Designing an antibody Fv against ribosomal protein bS6

The target is bS6, a protein of the small ribosomal subunit, from an unclassified Spirochaetota bacterium. The site spans a set of strands and neighbouring loops, including the acidic C-terminal tail. All structures here are modeled, so read every effect on binding as a prediction, not a measurement.

Target sequence: MRAYEAVLIFRPEGDLLAGGREFVKTLFSGGGCKVLKEEDMGDRLLAYAVKKSKRGFYVFYELEAEPESIHAMDKALKLRNEILKYLFIRKEE

Starting Fv: VH: QVQLVQSGAEVKKPGASVKVSCKASGYTFTRYAISWVRQAPGQGLEWMGWIKPKSGKTSYNQKLQGRVTMTTDTSTSTAYMELRSLRSDDTAVYYCARGSLSSGFGFDYWGQGTLVTVSS VL: DIVMTQSPDSLAVSLGERATINCKSSQSLDIPEINVSLLTWYQQKPGQPPKLLIYWANFRYSGVPDRFSGSGSGTDFTLTISSLQAEDVAVYYCQSYHNGVYTFGQGTKLEIK

Here is the predicted structure of the unmutated complex.
């Protein structure tokens, strides 16, 4: 298990946001992640549109996970329309 | 409730050393970095460095010329900052502050400050 | 090393009016992968430690009133107080984070006109 920080940017529209958050909840739980913190950072205007959305909803996570689980999650997140952008940062503890 | 409580004021002579403590409570100490920031009377804020409690890894402001050492004791959730070879221009209020390990969120919780006075 | 420059050094603004404080970094603070900038704003009142207002250039910290907002990207950033209140009299600092190093601006003193 390694410590990670993650920022995920969701489509902000009601059902898409709820669906995206549920997908991520299931993905992290099924990937053996321990979610230590989940903080809503809110909706904001993006510097440029992503997947035709001009706005995004930001959520910050602190996770413990195996590196190979992070890799699998990266692949899964790329395929979801509800997820605009994301970044995983391995904590150098 | 997150708290950072610092040790009391110090009066020192030039050439001496000072060690300020910062006791953290209300959160998992190893999940956050501790930064030290000082402020000379009437002056702005100066970042001194940070320490990651789990690894002991540090980053220091080059201006301090290797005079600073930051340590932690994870068993007591306490961070320490030692400044050596004190000069009169080291007179300042010294703050500890909590920061993220890598995300650059800035410093969300601060200690009350410790006045260190360096005078002959 | 990044140089952070605030302007103006001081300003006086009437109650209820808009206050604007600028901050410029010598290098870009952008993180393109998540469309943010690593720029933080603090408020400091006499005898108190600084308080976090804005992080990542335009995210308001929990409990900070709506009248405070941050904007900008790249090297140019702005803190705006939309309707100045008496309790907003303070010194305001910007701060960058870059390659493991934090750097504060020199501060901007805000007073009631």
């Amino acid at each position: 298990m390694r410590a990670y920080e993650a920022v995920l940017i969701f489509r902000p529209e009601g059902d898409l946001l709820a669906g995206g958050r549920e997908f991520v909840k299931t993905l992290f739980s099924g990937g053996g992640c321990k979610v230590l913190k989940e903080e809503d950072m809110g909706d904001r205007l993006l510097a440029y549109a992503v997947k035709k959305s001009k706005r995004g909803f930001y959520v910050f996570y602190e996770l413990e996970a195996e590196p190979e689980s992070i890799h699998a999650m990266d692949k899964a997140l790329k395929l979801r329309n509800e997820i605009l952008k994301y970044l995983f940062i391995r904590k150098e503890e | 409730q997150v708290q950072l409580v610092q040790s009391g004021a110090e009066v020192k002579k030039p050439g001496a050393s000072v060690k300020v403590s910062c006791k953290a409570s209300g959160y998992t100490f190893t999940r956050y970095a501790i930064s030290w920031v000082r402020q000379a009377p009437g002056q702005g804020l100066e970042w001194m460095g940070w320490i990651k409690p789990k690894s002991g890894k540090t980053s220091y402001n080059q201006k301090l010329q290797g005079r600073v050492t930051m340590t932690t004791d994870t068993s007591t959730s306490t961070a320490y900052m030692e400044l050596r070879s004190l000069r009169s221009d080291d007179t300042a209020v010294y703050y500890c502050a909590r920061g993220s390990l890598s995300s650059g969120f800035g410093f969300d919780y601060w200690g009350q400050g410790t006045l260190v006075t360096v005078s002959s | 090393d990044i140089v952070m420059t605030q302007s103006p050094d001081s300003l006086a603004v009437s109650l209820g009016e808009r206050a604007t404080i600028n901050c410029k970094s010598s290098q870009s603070l952008d993180i393109p992968e998540i469309n943010v900038s690593l720029l933080t704003w603090y408020q400091q009142k006499p005898g108190q430690p600084p308080k976090l207002l804005i992080y990542w250039a335009n995210f308001r910290y929990s409990g900070v009133p709506d009248r405070f907002s941050g904007s900008g990207s790249g090297t140019d950033f702005t803190l705006t107080i939309s309707s100045l209140q008496a309790e907003d009299v303070a010194v305001y600092y910007c701060q960058s984070y870059h390659n493991g190093v934090y750097t504060f601006g020199q501060g901007t003193k805000l007073e009631i006109k």

Numbering is sequential along each chain, not an antibody scheme. Binder residues are marked heavy or light, and unmarked residues are the target's. At the outset, heavy CDR-H2 meets E92 and E93, CDR-H3 reaches E5 and F60, and the light chain covers V7, M41, Y58 and L87. Each variant is built on and compared with the incumbent, the best design so far.

1. From what the model says, heavy K52R with heavy G104R likely enhances binding. Lysine at heavy 52 hydrogen-bonds to the E92 backbone, whereas arginine forms a salt bridge with E92 and rests against both E92 and E93. Heavy R104 reaches I89, where glycine has no stable contact. Arginine's broad, positive head plausibly suits the acidic tail, though either change may drive the gain. Both are carried forward.

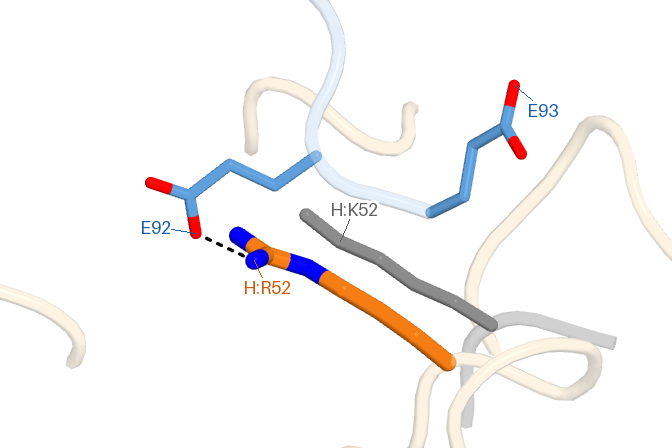
Heavy K52R beside E92 and E93, with the old side chain gray, the new one orange and target residues blue. These views use one predicted model apiece and draw its polar contacts as dashes; the discussion ignores those that don't recur across predictions.

2. What is modeled next is heavy R52A with light F59I, and it appears to impair binding severely. Alanine gives up the E92 salt bridge, and heavy K54 loses its own to E93. The light F59 ring lies against M41, R44 and Y58, but isoleucine reaches only R44. The incumbent stays.

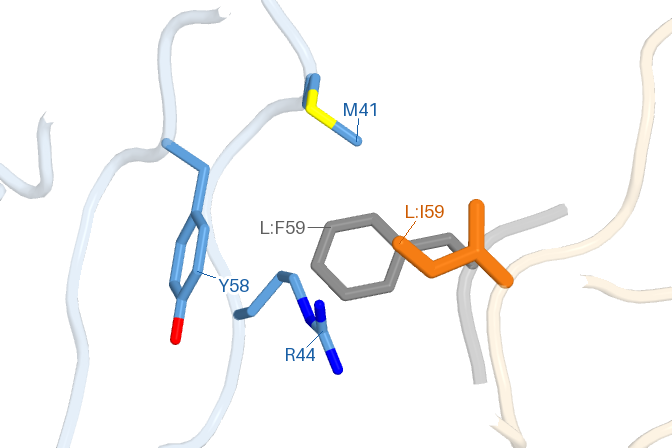
Light F59I with M41, R44 and Y58.

3. In this binder, heavy S55D with heavy F105L reduces predicted binding. Aspartate loses serine's hydrogen bond to the E93 backbone, and leucine loses phenylalanine's contact with F60. The salt bridges from heavy R52 and heavy K54 also vanish, perhaps because the new negative charge repels the tail. Neither change is kept.

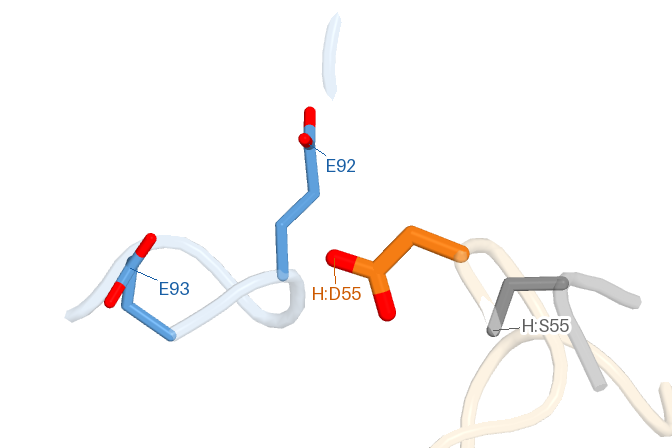
Heavy S55D near E92 and E93.

4. Note on heavy S103V with light E33F, N35S and N58T: predicted binding goes up. Light T58 hydrogen-bonds to R44, which asparagine only grazes. Light S35 trades contact with Y48 for L46 and A47, bonding to the A47 backbone, so a small hydroxyl side chain seems to fit this loop. Light F33 lies against K85, where glutamate meets L87. Heavy 103 has no stable contact before or after. Elsewhere, heavy Y32 gains a bond to E62, while heavy R104 leaves I89. The credit cannot be divided, and all four changes enter the incumbent.

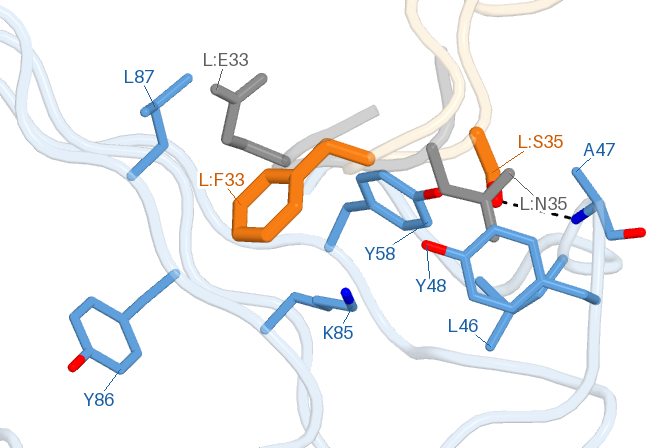
Light N35S and E33F among L46, A47, Y48, K85 and L87.

5. The model suggests that light V36G with light F59V greatly diminishes binding. The variant cannot be placed reliably, so its contacts are unknown. In the incumbent, which stays, light V36 merely brushes Y58 while light F59 covers M41, R44 and Y58, making the lost ring the likelier cause.

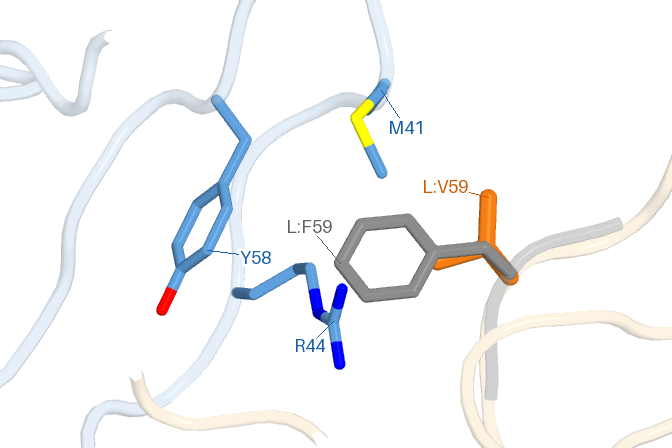
Light F59V with M41, R44 and Y58.

6. Modeled here is heavy R31D with light F59Q, which appears to weaken binding sharply. Heavy R31 forms salt bridges with E64 and E93, touches A3 and bonds to K91 through the backbone. Aspartate keeps only faint contact and brings a negative charge toward acidic partners. Light Q59 retains M41 and hydrogen-bonds to R44, but loses Y58. Both changes are dropped.

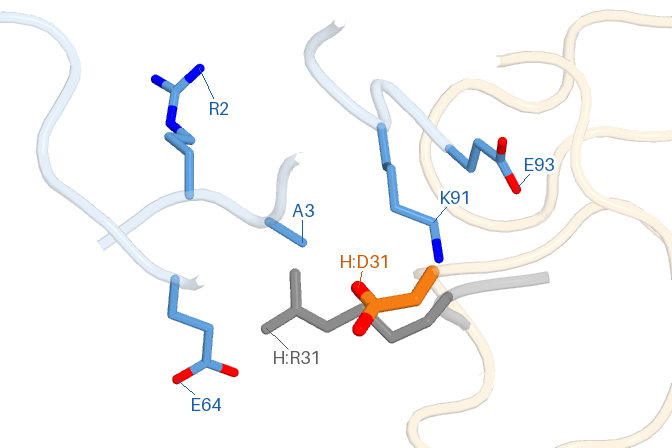
Heavy R31D near A3, E64, K91 and E93.

7. In this binder, heavy R31Y with light V36G boosts predicted binding. Tyrosine gives up arginine's salt bridges but keeps the A3 and K91 contacts, hydrogen-bonds to E64 and leans on E93, as heavy T30 now does too. A polar aromatic can apparently stand in for the charge. Light G36 makes no lasting contact, and its tolerance here points further to light F59V as the problem in variant 5. This becomes the incumbent.

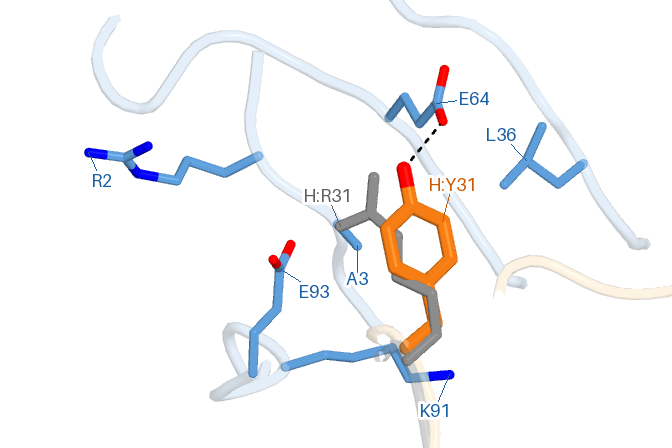
Heavy R31Y near A3, E64, K91 and E93.

8. Note on heavy R52N, K54R and S102M with light R60D: predicted binding falls steeply. Heavy N52 loses the E92 salt bridge. Heavy R54 loses lysine's bridge to E93 and sits near the like-charged R2. Heavy M102 touches E93, where serine meets E5, and light 60 only skims R44 either way. A loosened hold on the tail is the probable cost, and the incumbent stands.

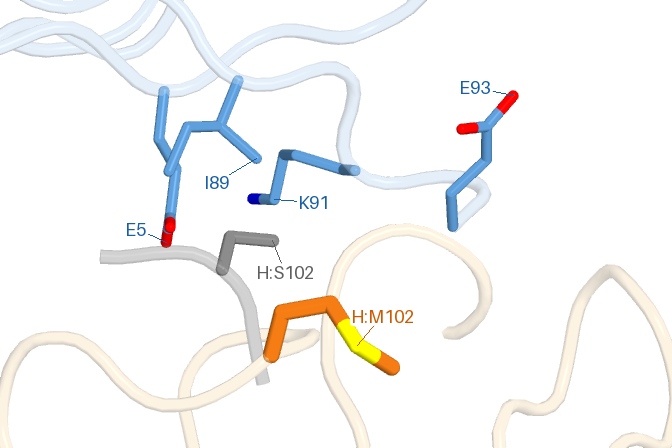
Heavy S102M with E5, I89, K91 and E93.

9. According to the model, heavy S55K with light I34Y likely diminishes binding by a wide margin. Lysine keeps the backbone bond to E93 and adds a salt bridge, while tyrosine contacts I9 and L87 just as isoleucine does. These contacts do not explain the drop, although heavy T30 and heavy Y31 both lose packing against E93. Neither change is retained.

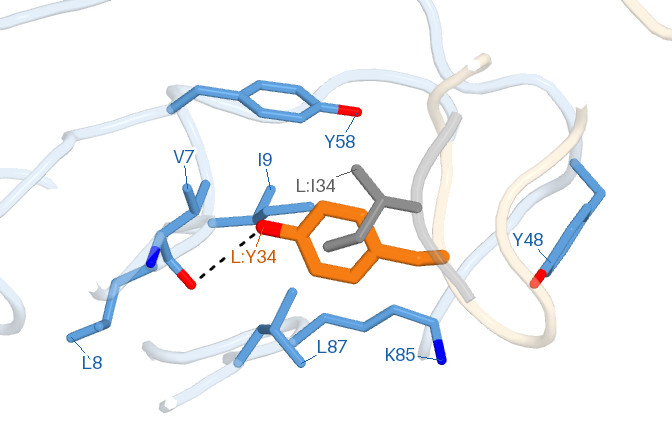
Light I34Y among V7, I9, Y58 and L87.

10. The modeled pair is heavy Y32L with light F33N, and it appears to impair binding badly. Leucine has no hydroxyl to replace tyrosine's bond to E62. Light N33 loses the backbone bond to K85, so the ring may help position that loop. The incumbent is unchanged.

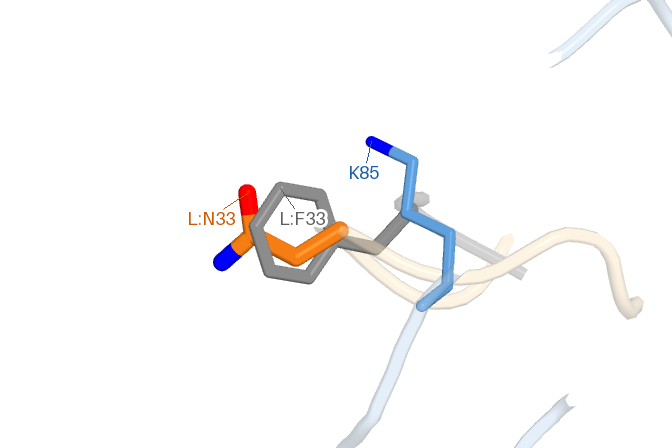
Light F33N beside K85.

11. Here, heavy R52K and S102G with light I34L and S35N greatly reduce predicted binding. Heavy K52 keeps the E92 salt bridge but loses the bond to its backbone and the E93 contact, suggesting that shape matters alongside charge. Heavy G102 all but leaves E5. Light L34 keeps L87 and gains a backbone bond to Y58, but loses I9. Light N35 bonds to the backbone of L45 instead of A47. None is carried forward.

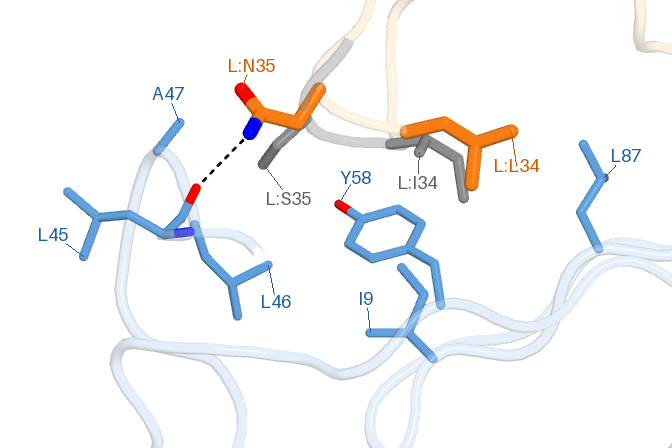
Light S35N and I34L with I9, L45, L46, A47, Y58 and L87.

12. Note on heavy R52S with heavy S100R: predicted binding goes far down. Heavy S52 scarcely reaches E92. Heavy R100 replaces serine's hydrogen bond to E5 with packing against E5 and F60 and a salt bridge to E62, but approaches the positive K37. The pose shifts, perhaps to accommodate the bulk, and heavy Y31 loses its A3 and K91 contacts. The incumbent stays.

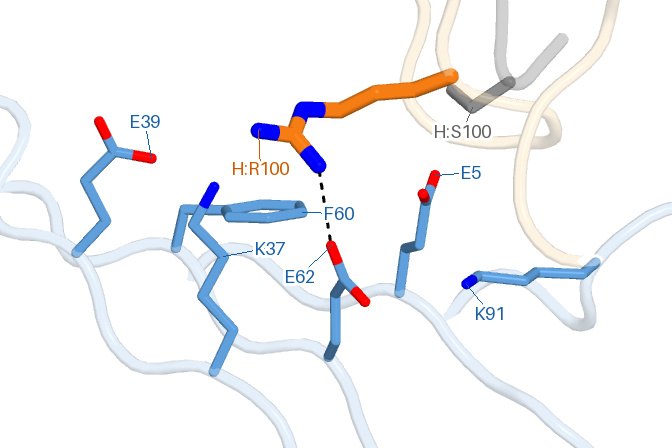
Heavy S100R near E5, K37, F60 and E62.

13. From what the model says, light W56F with light F59L likely weakens binding greatly. No trustworthy pose emerges. In the incumbent, light W56 covers V7, M41 and Y58, sharing that patch with light F59, and smaller side chains presumably leave it underfilled. Both changes are discarded.

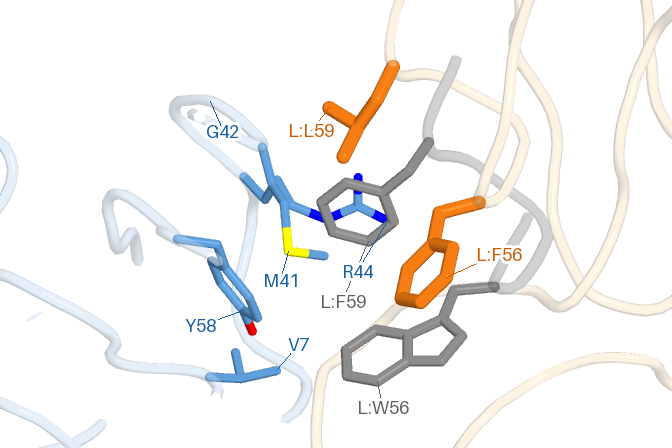
Light F59L and W56F with V7, M41, R44 and Y58.

14. What is modeled in this case is heavy R104G with light T58S, and it appears to impair binding strongly, leaving the pose uncertain. By now the incumbent's heavy R104 forms a salt bridge with E39 and lies against F60, despite K37 nearby. Glycine can do neither. Serine keeps a hydroxyl that might still bond to R44, so the arginine is probably the greater loss. The incumbent remains.

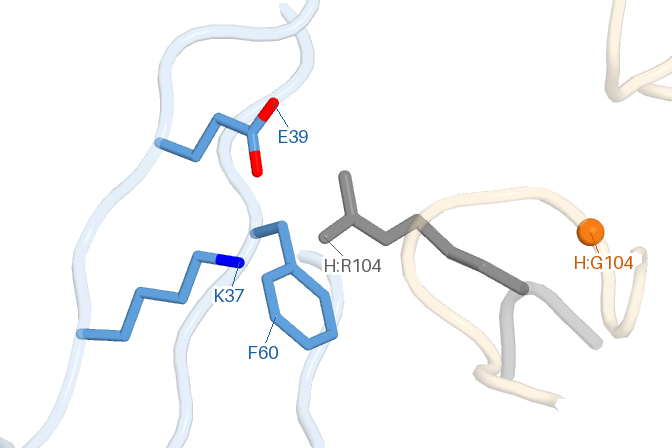
Heavy R104G with K37, E39 and F60.

15. In this binder, heavy R104G with light F59L sharply reduces predicted binding, again without a dependable pose. The variant removes both the charge paired with E39 and the ring over M41, R44 and Y58. Either loss could be responsible, and neither change is kept.

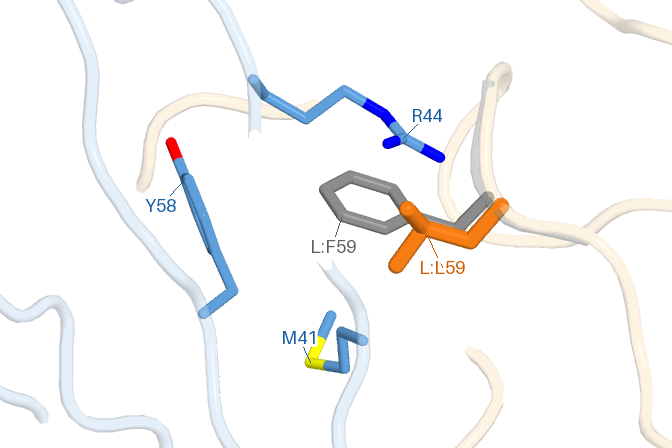
Light F59L with M41, R44 and Y58, the variant laid onto the incumbent's pose.

16. Note on heavy T30R with heavy R104Y: predicted binding drops markedly. Heavy R30 turns threonine's hydrogen bond with E93 into a salt bridge. Heavy Y104, however, holds neither E39 nor F60, suggesting that bulk alone cannot replace arginine. The incumbent stands.

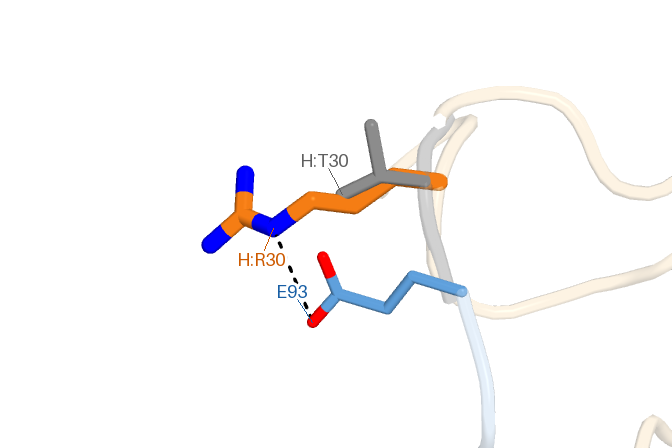
Heavy T30R beside E93.

The best design overall is variant 7, predicted to bind far better than the start and with a confidently modeled interface. It carries heavy R31Y, K52R, S103V and G104R, and light E33F, N35S, V36G and N58T.

Final Fv: VH: QVQLVQSGAEVKKPGASVKVSCKASGYTFTYYAISWVRQAPGQGLEWMGWIRPKSGKTSYNQKLQGRVTMTTDTSTSTAYMELRSLRSDDTAVYYCARGSLSVRFGFDYWGQGTLVTVSS VL: DIVMTQSPDSLAVSLGERATINCKSSQSLDIPFISGSLLTWYQQKPGQPPKLLIYWATFRYSGVPDRFSGSGSGTDFTLTISSLQAEDVAVYYCQSYHNGVYTFGQGTKLEIK

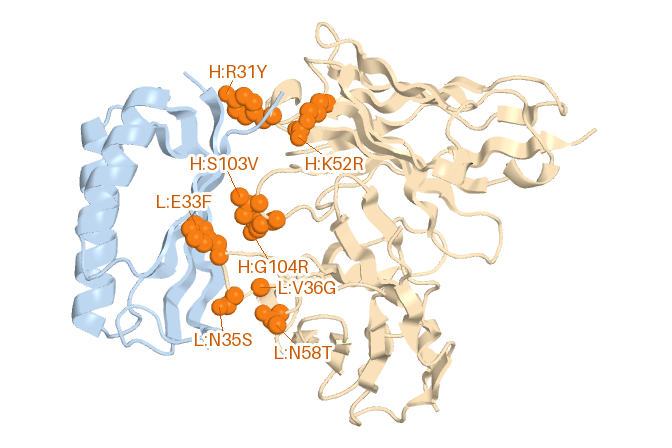
The final complex, with the target pale blue, the binder pale orange and side chains that differ from the start as orange spheres.

What does this target want? Every variant combines changes, so single-position lessons are inferences. At the acidic tail, the predictions favor arginine at heavy 52 and lysine at heavy 54, supported by small polar residues at heavy 30 and 55. Along the strands, they favor tyrosines at heavy 31 and 32 for E64 and E62, serines at heavy 100 and 102 with valine at heavy 103 around E5, and arginine at heavy 104 for E39. The patch around M41 and Y58 calls for large aromatics, light W56 and light F59. Around it, light F33 meets K85, light I34 covers I9 and L87, and the small hydroxyl residues light S35 and light T58 serve A47 and R44.

The predictions argue against acidic residues facing the tail, against shrinking the light-chain aromatics, and against replacing heavy R52 or heavy R104. Nor do they reward every added salt bridge: the variants that introduce one at heavy 30, 55 or 100 all lose established contacts and fare much worse.